Reading a nanobody interface on a bacterial SnoaL-like protein

The target is a bacterial SnoaL-like domain-containing protein: MTSKTPAAEPNDLGKYFIERANAGDVDGLVALYEPDAVLAFPPGNLATGHAEIREVYEQFLAAAPVLTPGRQHPVLVSNDLALTASTLTTGEVAVEIARRQPDGTWLWTLDQPVLIP

The starting binder is a nanobody: EVQLVESGGGVVQPGGSLRLSCAASGFTFGLYDVYWYRQAAGIERELIASIYGNGFKWYVKSVKGRFTISRDNSENTMYLQMNSLRAEDTGLYYCAKPDPSRRNTGDSGADFLDYWGQGTLVTVSS

Numbering is sequential along each chain, with no antibody scheme. All structures and binding verdicts here are computed, and none has been checked by experiment.

The site spans three parts of the target: the P42 to L46 segment with its P43–G44 loop, a helical face from E55 to A63, and the tail from Q112 to P117. At the start, binder Y35, L47 and Y52 rest on the loop, F56, W58, Y59 and K64 meet the helix, R103 lies against the tail, and F112 reaches both loop and tail. Each mutant is built from, and compared with, the working design, meaning the best so far. All mutations are in the binder.

Q: Take N to R at position 104, T to V at position 105 and G to A at position 106, all CDR3 residues without steady target contact. Is predicted binding better, worse or the same?

A: Better, and this becomes the working design. All three new residues graze target L115, with R104 also reaching P117, and A106 reaching Q112 and V114. The pose shifts: binder Y52 gains a hydrogen bond to the target's P43 backbone, F56 meets target P42, and F112 meets target G44. Engaging the largely nonpolar tail may help, though no single mutation can be credited.

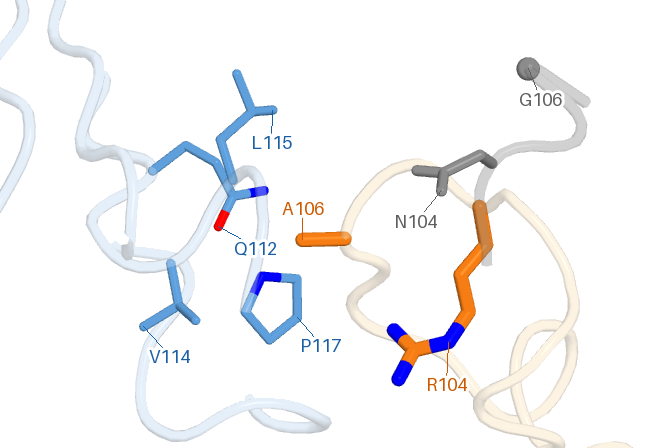
G to A at position 106 and N to R at position 104, with old side chains gray, new ones orange, and target Q112, V114, L115 and P117 blue. Here and below, any dashes link polar atoms that lie close in one sampled model; the text goes by what most predictions agree on, which may be fewer bonds.

Q: Consider Y to R at position 35, R to S at position 104 and F to I at position 112. On the target, Y35 brushes P43 and G44, R104 grazes the tail, and F112 rests on G44. Does predicted affinity go up or down?

A: Down sharply, with no reliable bound arrangement. Removing two rings from the target loop is a plausible cause.

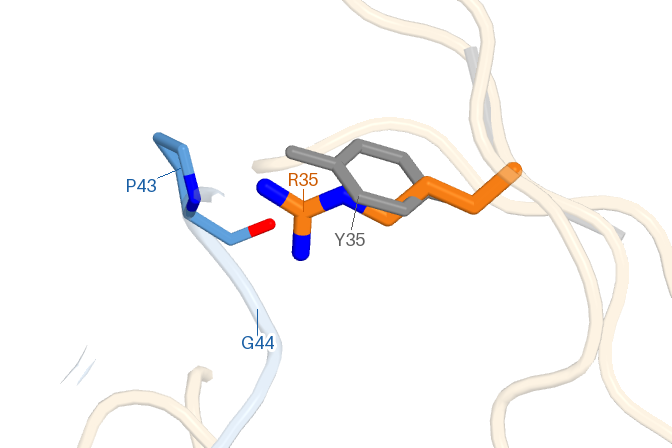
Y to R at position 35, with target P43 and G44.

Q: Suppose we introduce K to H at position 57, D to A at position 107 and F to H at position 112. K57 skims target Q59, while D107 meets target G44 lightly and F112 more firmly. Should we expect improvement?

A: No, expect a decline. H57 still skims target Q59, A107 has no steady contact, and H112 only grazes target G44. Looser coverage of the loop may be responsible.

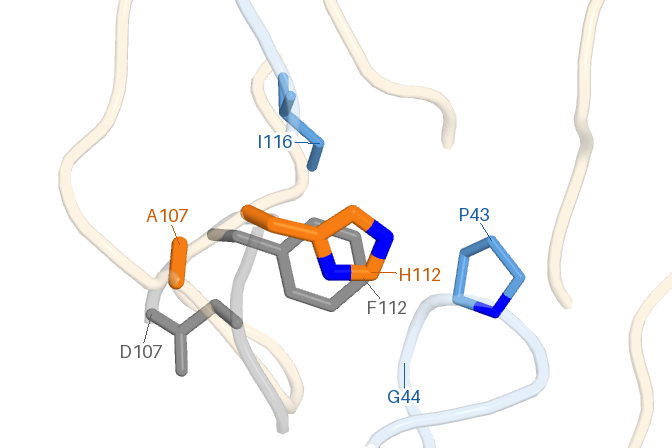
F to H at position 112 and D to A at position 107, with target P43, G44 and I116.

Q: Now take F to I at position 56, D to R at position 107 and F to N at position 112. F56, in CDR2, lies against target P42, Q59 and F60, and the other two meet target G44. Is modelled binding better, worse or the same?

A: Much worse, and the binder cannot be placed with confidence. Either lost ring or the long arginine could be to blame.

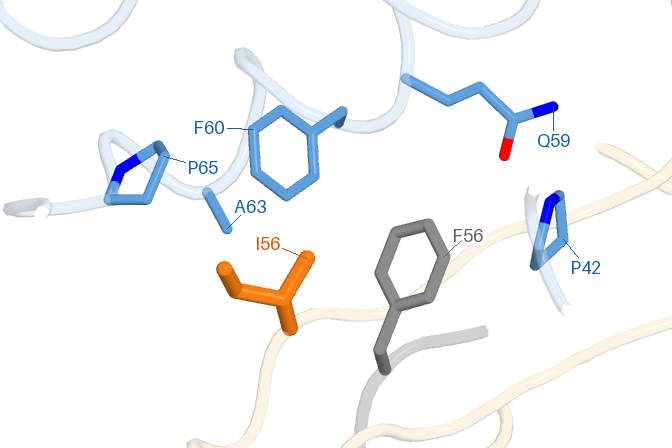
F to I at position 56, with target P42, Q59, F60 and A63.

Q: Does F to Y at position 56 alone, facing target P42, Q59 and F60, push predicted affinity up or down?

A: Far down, leaving no dependable pose. Tyrosine adds only a hydroxyl, which suggests that this largely nonpolar spot lacks either room or a hydrogen-bond partner for it.

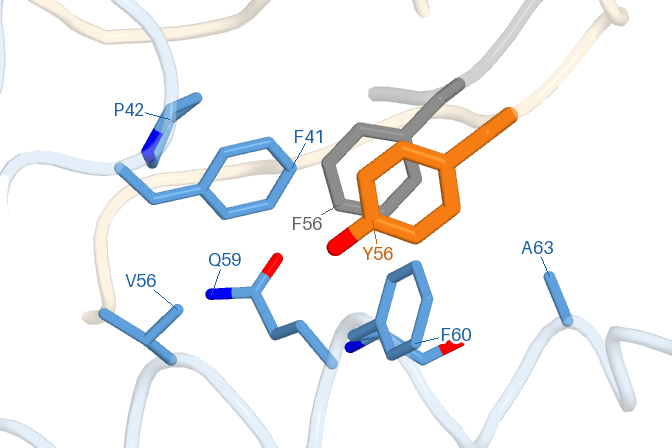
F to Y at position 56, with target F41, P42, V56, Q59, F60 and A63.

Q: W58, in CDR2, contacts target P42, N45, E55, V56 and Q59. With W to D at position 58, should we expect improvement?

A: No, expect a steep decline, with no trustworthy docking. Aspartate probably cannot span this surface, and target E55 may repel its charge.

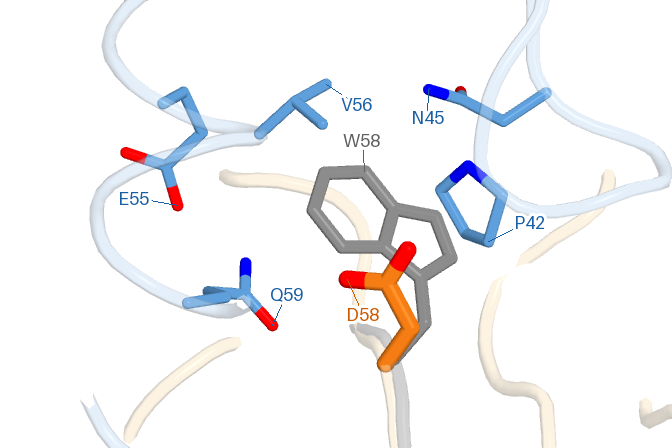
W to D at position 58, with target P42, N45, E55, V56 and Q59.

Q: F112, in CDR3, sits against target G44. Is F to L at position 112 predicted to be better, worse or the same?

A: Much worse, and no clear pose emerges. Leucine is also hydrophobic, so shape seems to matter. Glycine leaves its backbone exposed, and a flat ring may cover that better than a branched chain.

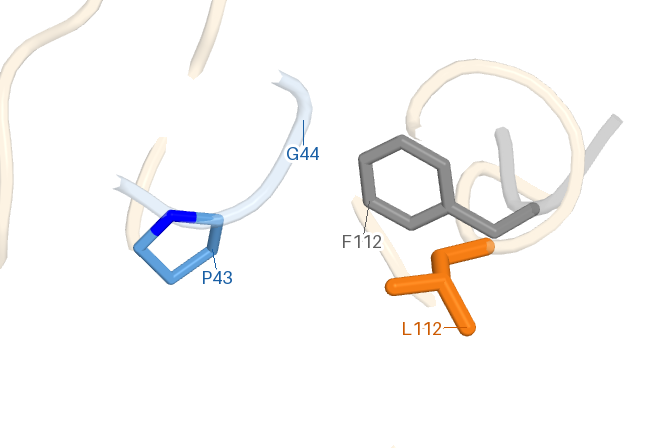
F to L at position 112, with target P43 and G44.

Q: D107, in CDR3, just reaches target G44. Does D to H at position 107 move computed affinity up or down?

A: Far down, with the binder's placement uncertain. So faint a contact does not explain the loss, though a bulky ring might disturb CDR3.

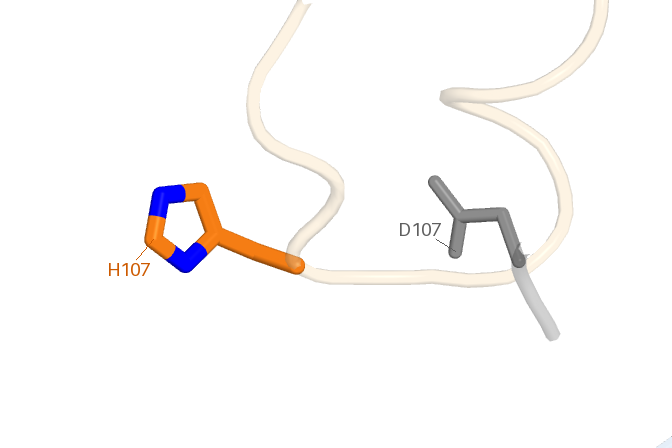
D to H at position 107, with no target residue close enough to draw.

Q: Combine Y to I at position 35, F to V at position 56 and W to K at position 58. Y35 brushes the target loop, and the other two bridge target P42 and the helix. Should we expect improvement?

A: No, expect a large decline, without a credible pose. Losing three aromatic side chains probably strips away much of the contact surface.

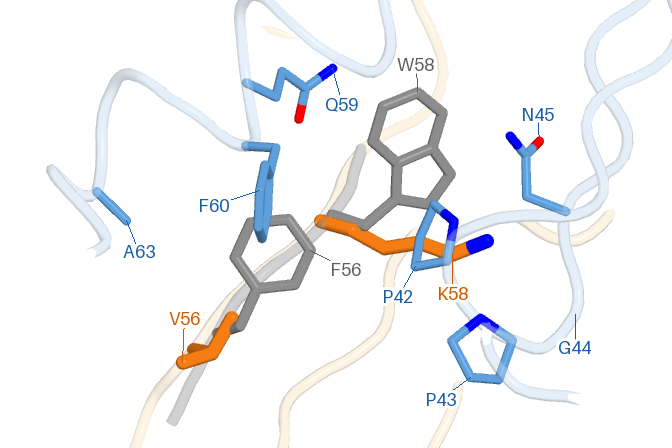
W to K at position 58 and F to V at position 56, with target P42 through N45, Q59, F60 and A63.

Q: Take Y to T at position 52, Y to R at position 59 and F to L at position 112. Y52 covers target P42 and P43 and hydrogen-bonds to the latter's backbone, Y59 bonds through its backbone to target Q59, and F112 covers target G44. Is predicted binding better, worse or the same?

A: Much worse, with no reliable complex. L112 does this alone, so little can be inferred about the other two mutations.

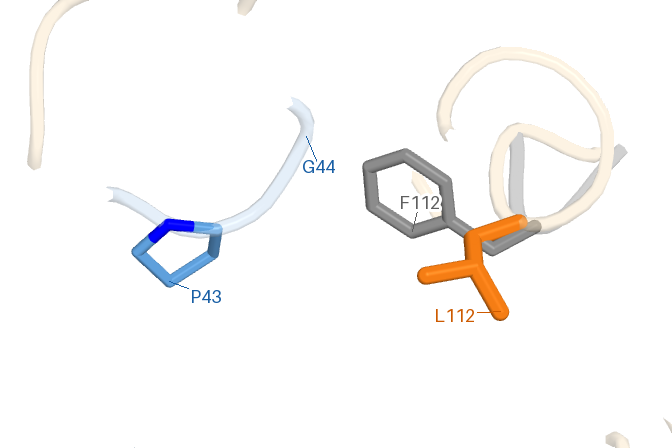
F to L at position 112, beside target P43 and G44.

Q: Consider Y to T at position 59, A to Q at position 106 and F to Y at position 112. The old residues meet the target's Q59, tail and G44, respectively. Does modelled affinity go up or down?

A: Far down, in a shifted pose. T59 keeps the backbone hydrogen bond and Y112 covers target P43 and G44, but Q106 loses steady contact with the tail. Glutamine may be too large there, although its effect is not isolated.

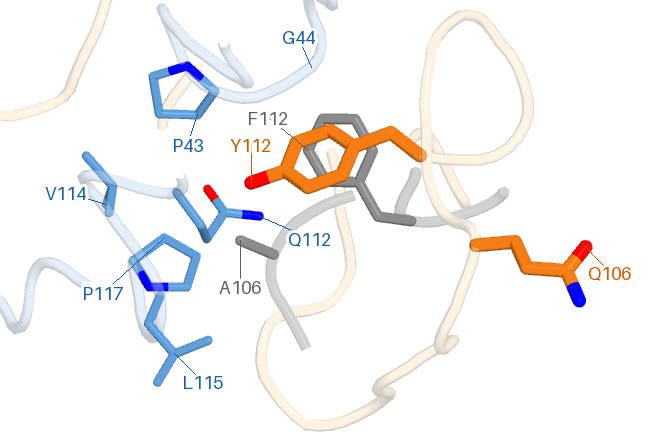
F to Y at position 112 and A to Q at position 106, with target P43, G44, Q112, V114, L115 and P117.

Q: If we introduce D to T at position 107, where aspartate grazes target G44, should we expect improvement?

A: Yes, improvement is expected, and this becomes the working design. T107 lightly touches target G44 and N45. A compact, uncharged side chain may suit this spot, whereas the histidine result suggests that removing the charge is not enough.

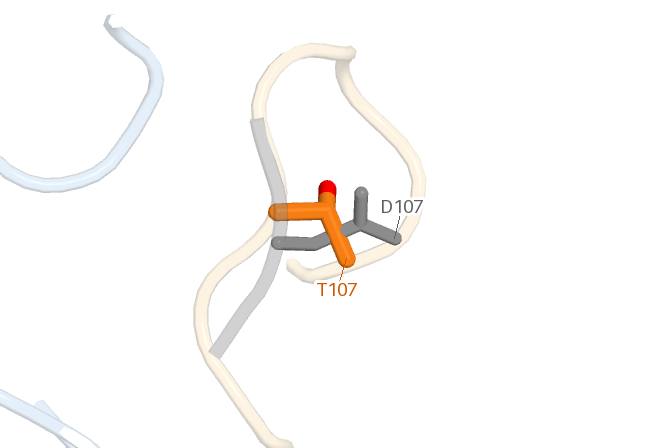
D to T at position 107, with no target residue close enough to draw.

Q: W58 now rests on target P42, N45, V56 and Q59. Is W to V at position 58 predicted to be better, worse or the same?

A: Much worse, with no convincing pose. Valine is nonpolar but probably too short to bridge these residues.

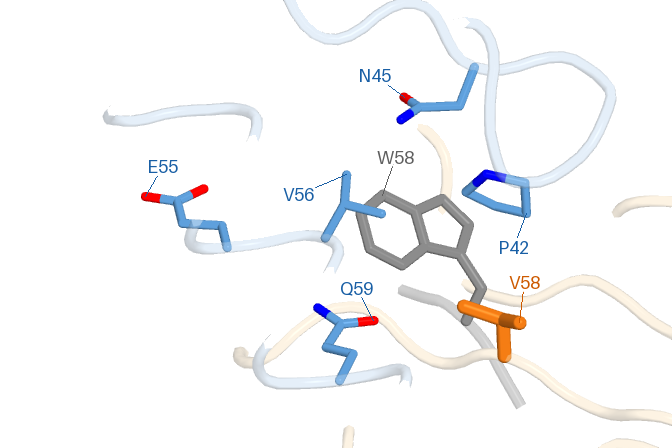
W to V at position 58, with target P42, N45, E55, V56 and Q59.

Q: Against the same target residues, does W to M at position 58 send predicted affinity up or down?

A: Down. M58 keeps target P42, V56 and Q59 but loses N45. Binder Y35 gains a hydrogen bond to the target's P43 backbone, while binder L47 leaves target G44 and A106 loses the backbone hydrogen bond it makes to target Q112 in the working design. Long, flexible methionine seems to replace tryptophan only in part.

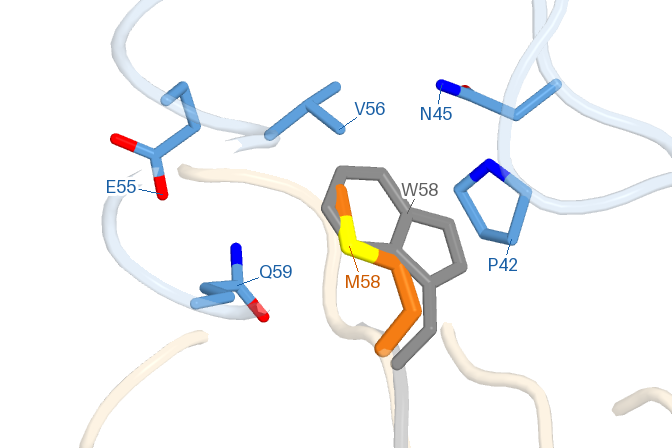
W to M at position 58, with target P42, N45, E55, V56 and Q59.

Q: Combine W to V at position 58, R to W at position 104 and T to Q at position 107. W58 has the same contacts as before, R104 skims target L115, I116 and P117, and T107 brushes target G44 and N45. Should we expect improvement?

A: No, expect a severe decline, with the pose in doubt. V58 is enough to cause this, and the other mutations do not rescue it.

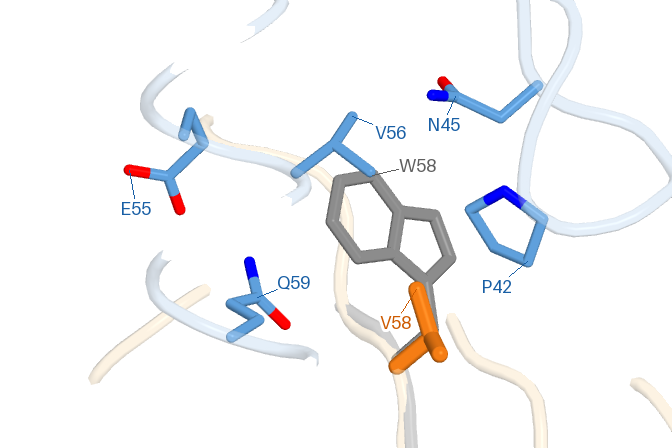
W to V at position 58, beside target P42, N45, E55, V56 and Q59.

Q: With W to S at position 58, again opposite target P42, N45, V56 and Q59, is computed binding better, worse or the same?

A: Much worse, with no dependable placement. Small, polar serine likely leaves this patch uncovered.

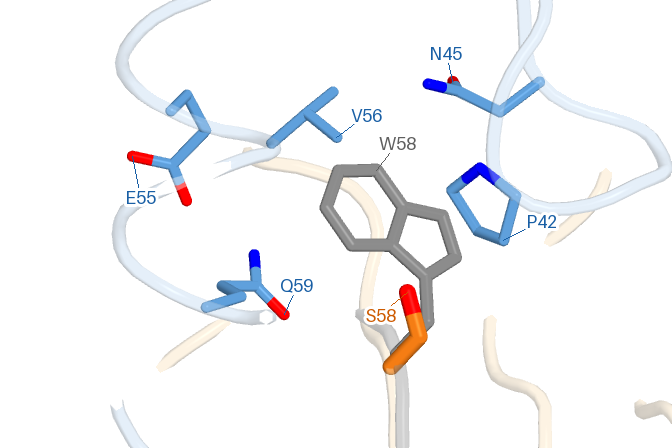
W to S at position 58, with target P42, N45, E55, V56 and Q59.

Q: R103, in CDR3, leans on target I116. Does R to P at position 103 push predicted affinity up or down?

A: Up, and this becomes the working design. P103 has no steady target contact, so contacts do not explain the gain. Proline restricts the backbone and may hold CDR3 in a useful shape.

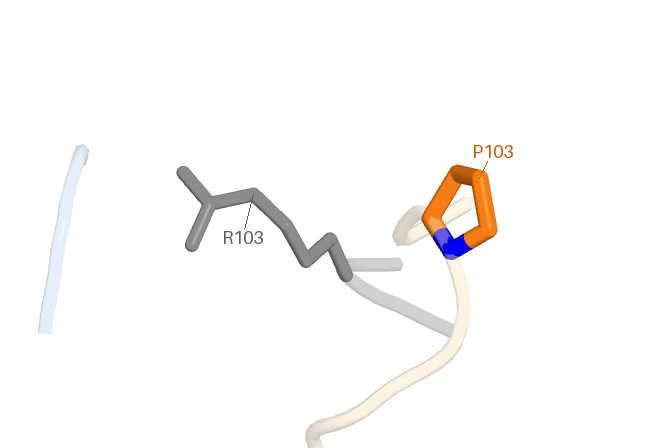
R to P at position 103, with no target residue close enough to draw.

The best design overall carries P103, R104, V105, A106 and T107, and is predicted to bind far better than the start, with a confidently modelled interface: EVQLVESGGGVVQPGGSLRLSCAASGFTFGLYDVYWYRQAAGIERELIASIYGNGFKWYVKSVKGRFTISRDNSENTMYLQMNSLRAEDTGLYYCAKPDPSRPRVATSGADFLDYWGQGTLVTVSS

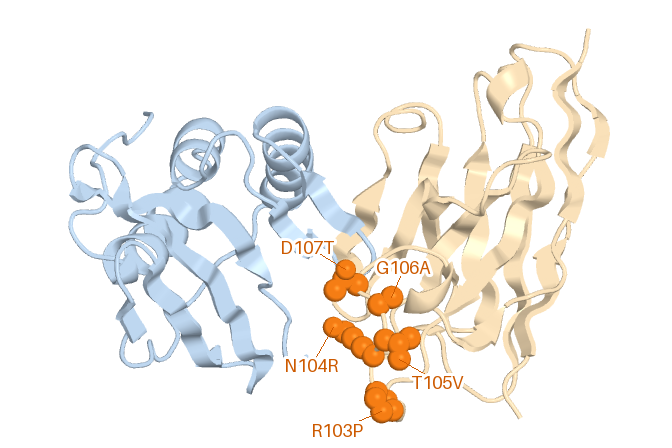
The final complex, with the target pale blue, the binder pale orange, and side chains that differ from the start as orange spheres.

The predictions favor an aromatic binder surface. F56 and W58 bridge target P42 and the helix, Y35 and Y52 cover target P43 and hydrogen-bond to its backbone, and F112 lies over target P43 and G44. Single mutations support keeping F56, W58 and F112, while the tyrosines are tested only in combinations. Around this core, binder K64 forms a salt bridge with target E55, the Y59 backbone bonds to target Q59, and L47 and S108 rest on target N45 and L46, respectively.

In CDR3, the predictions favor proline at 103, compact threonine at 107, and R104, V105 and A106 as a group, with R104 hydrogen-bonding to the backbone of target V114. They argue against a ring hydroxyl at 56, histidine at 107, leucine at 112 and smaller side chains at 58, especially short ones.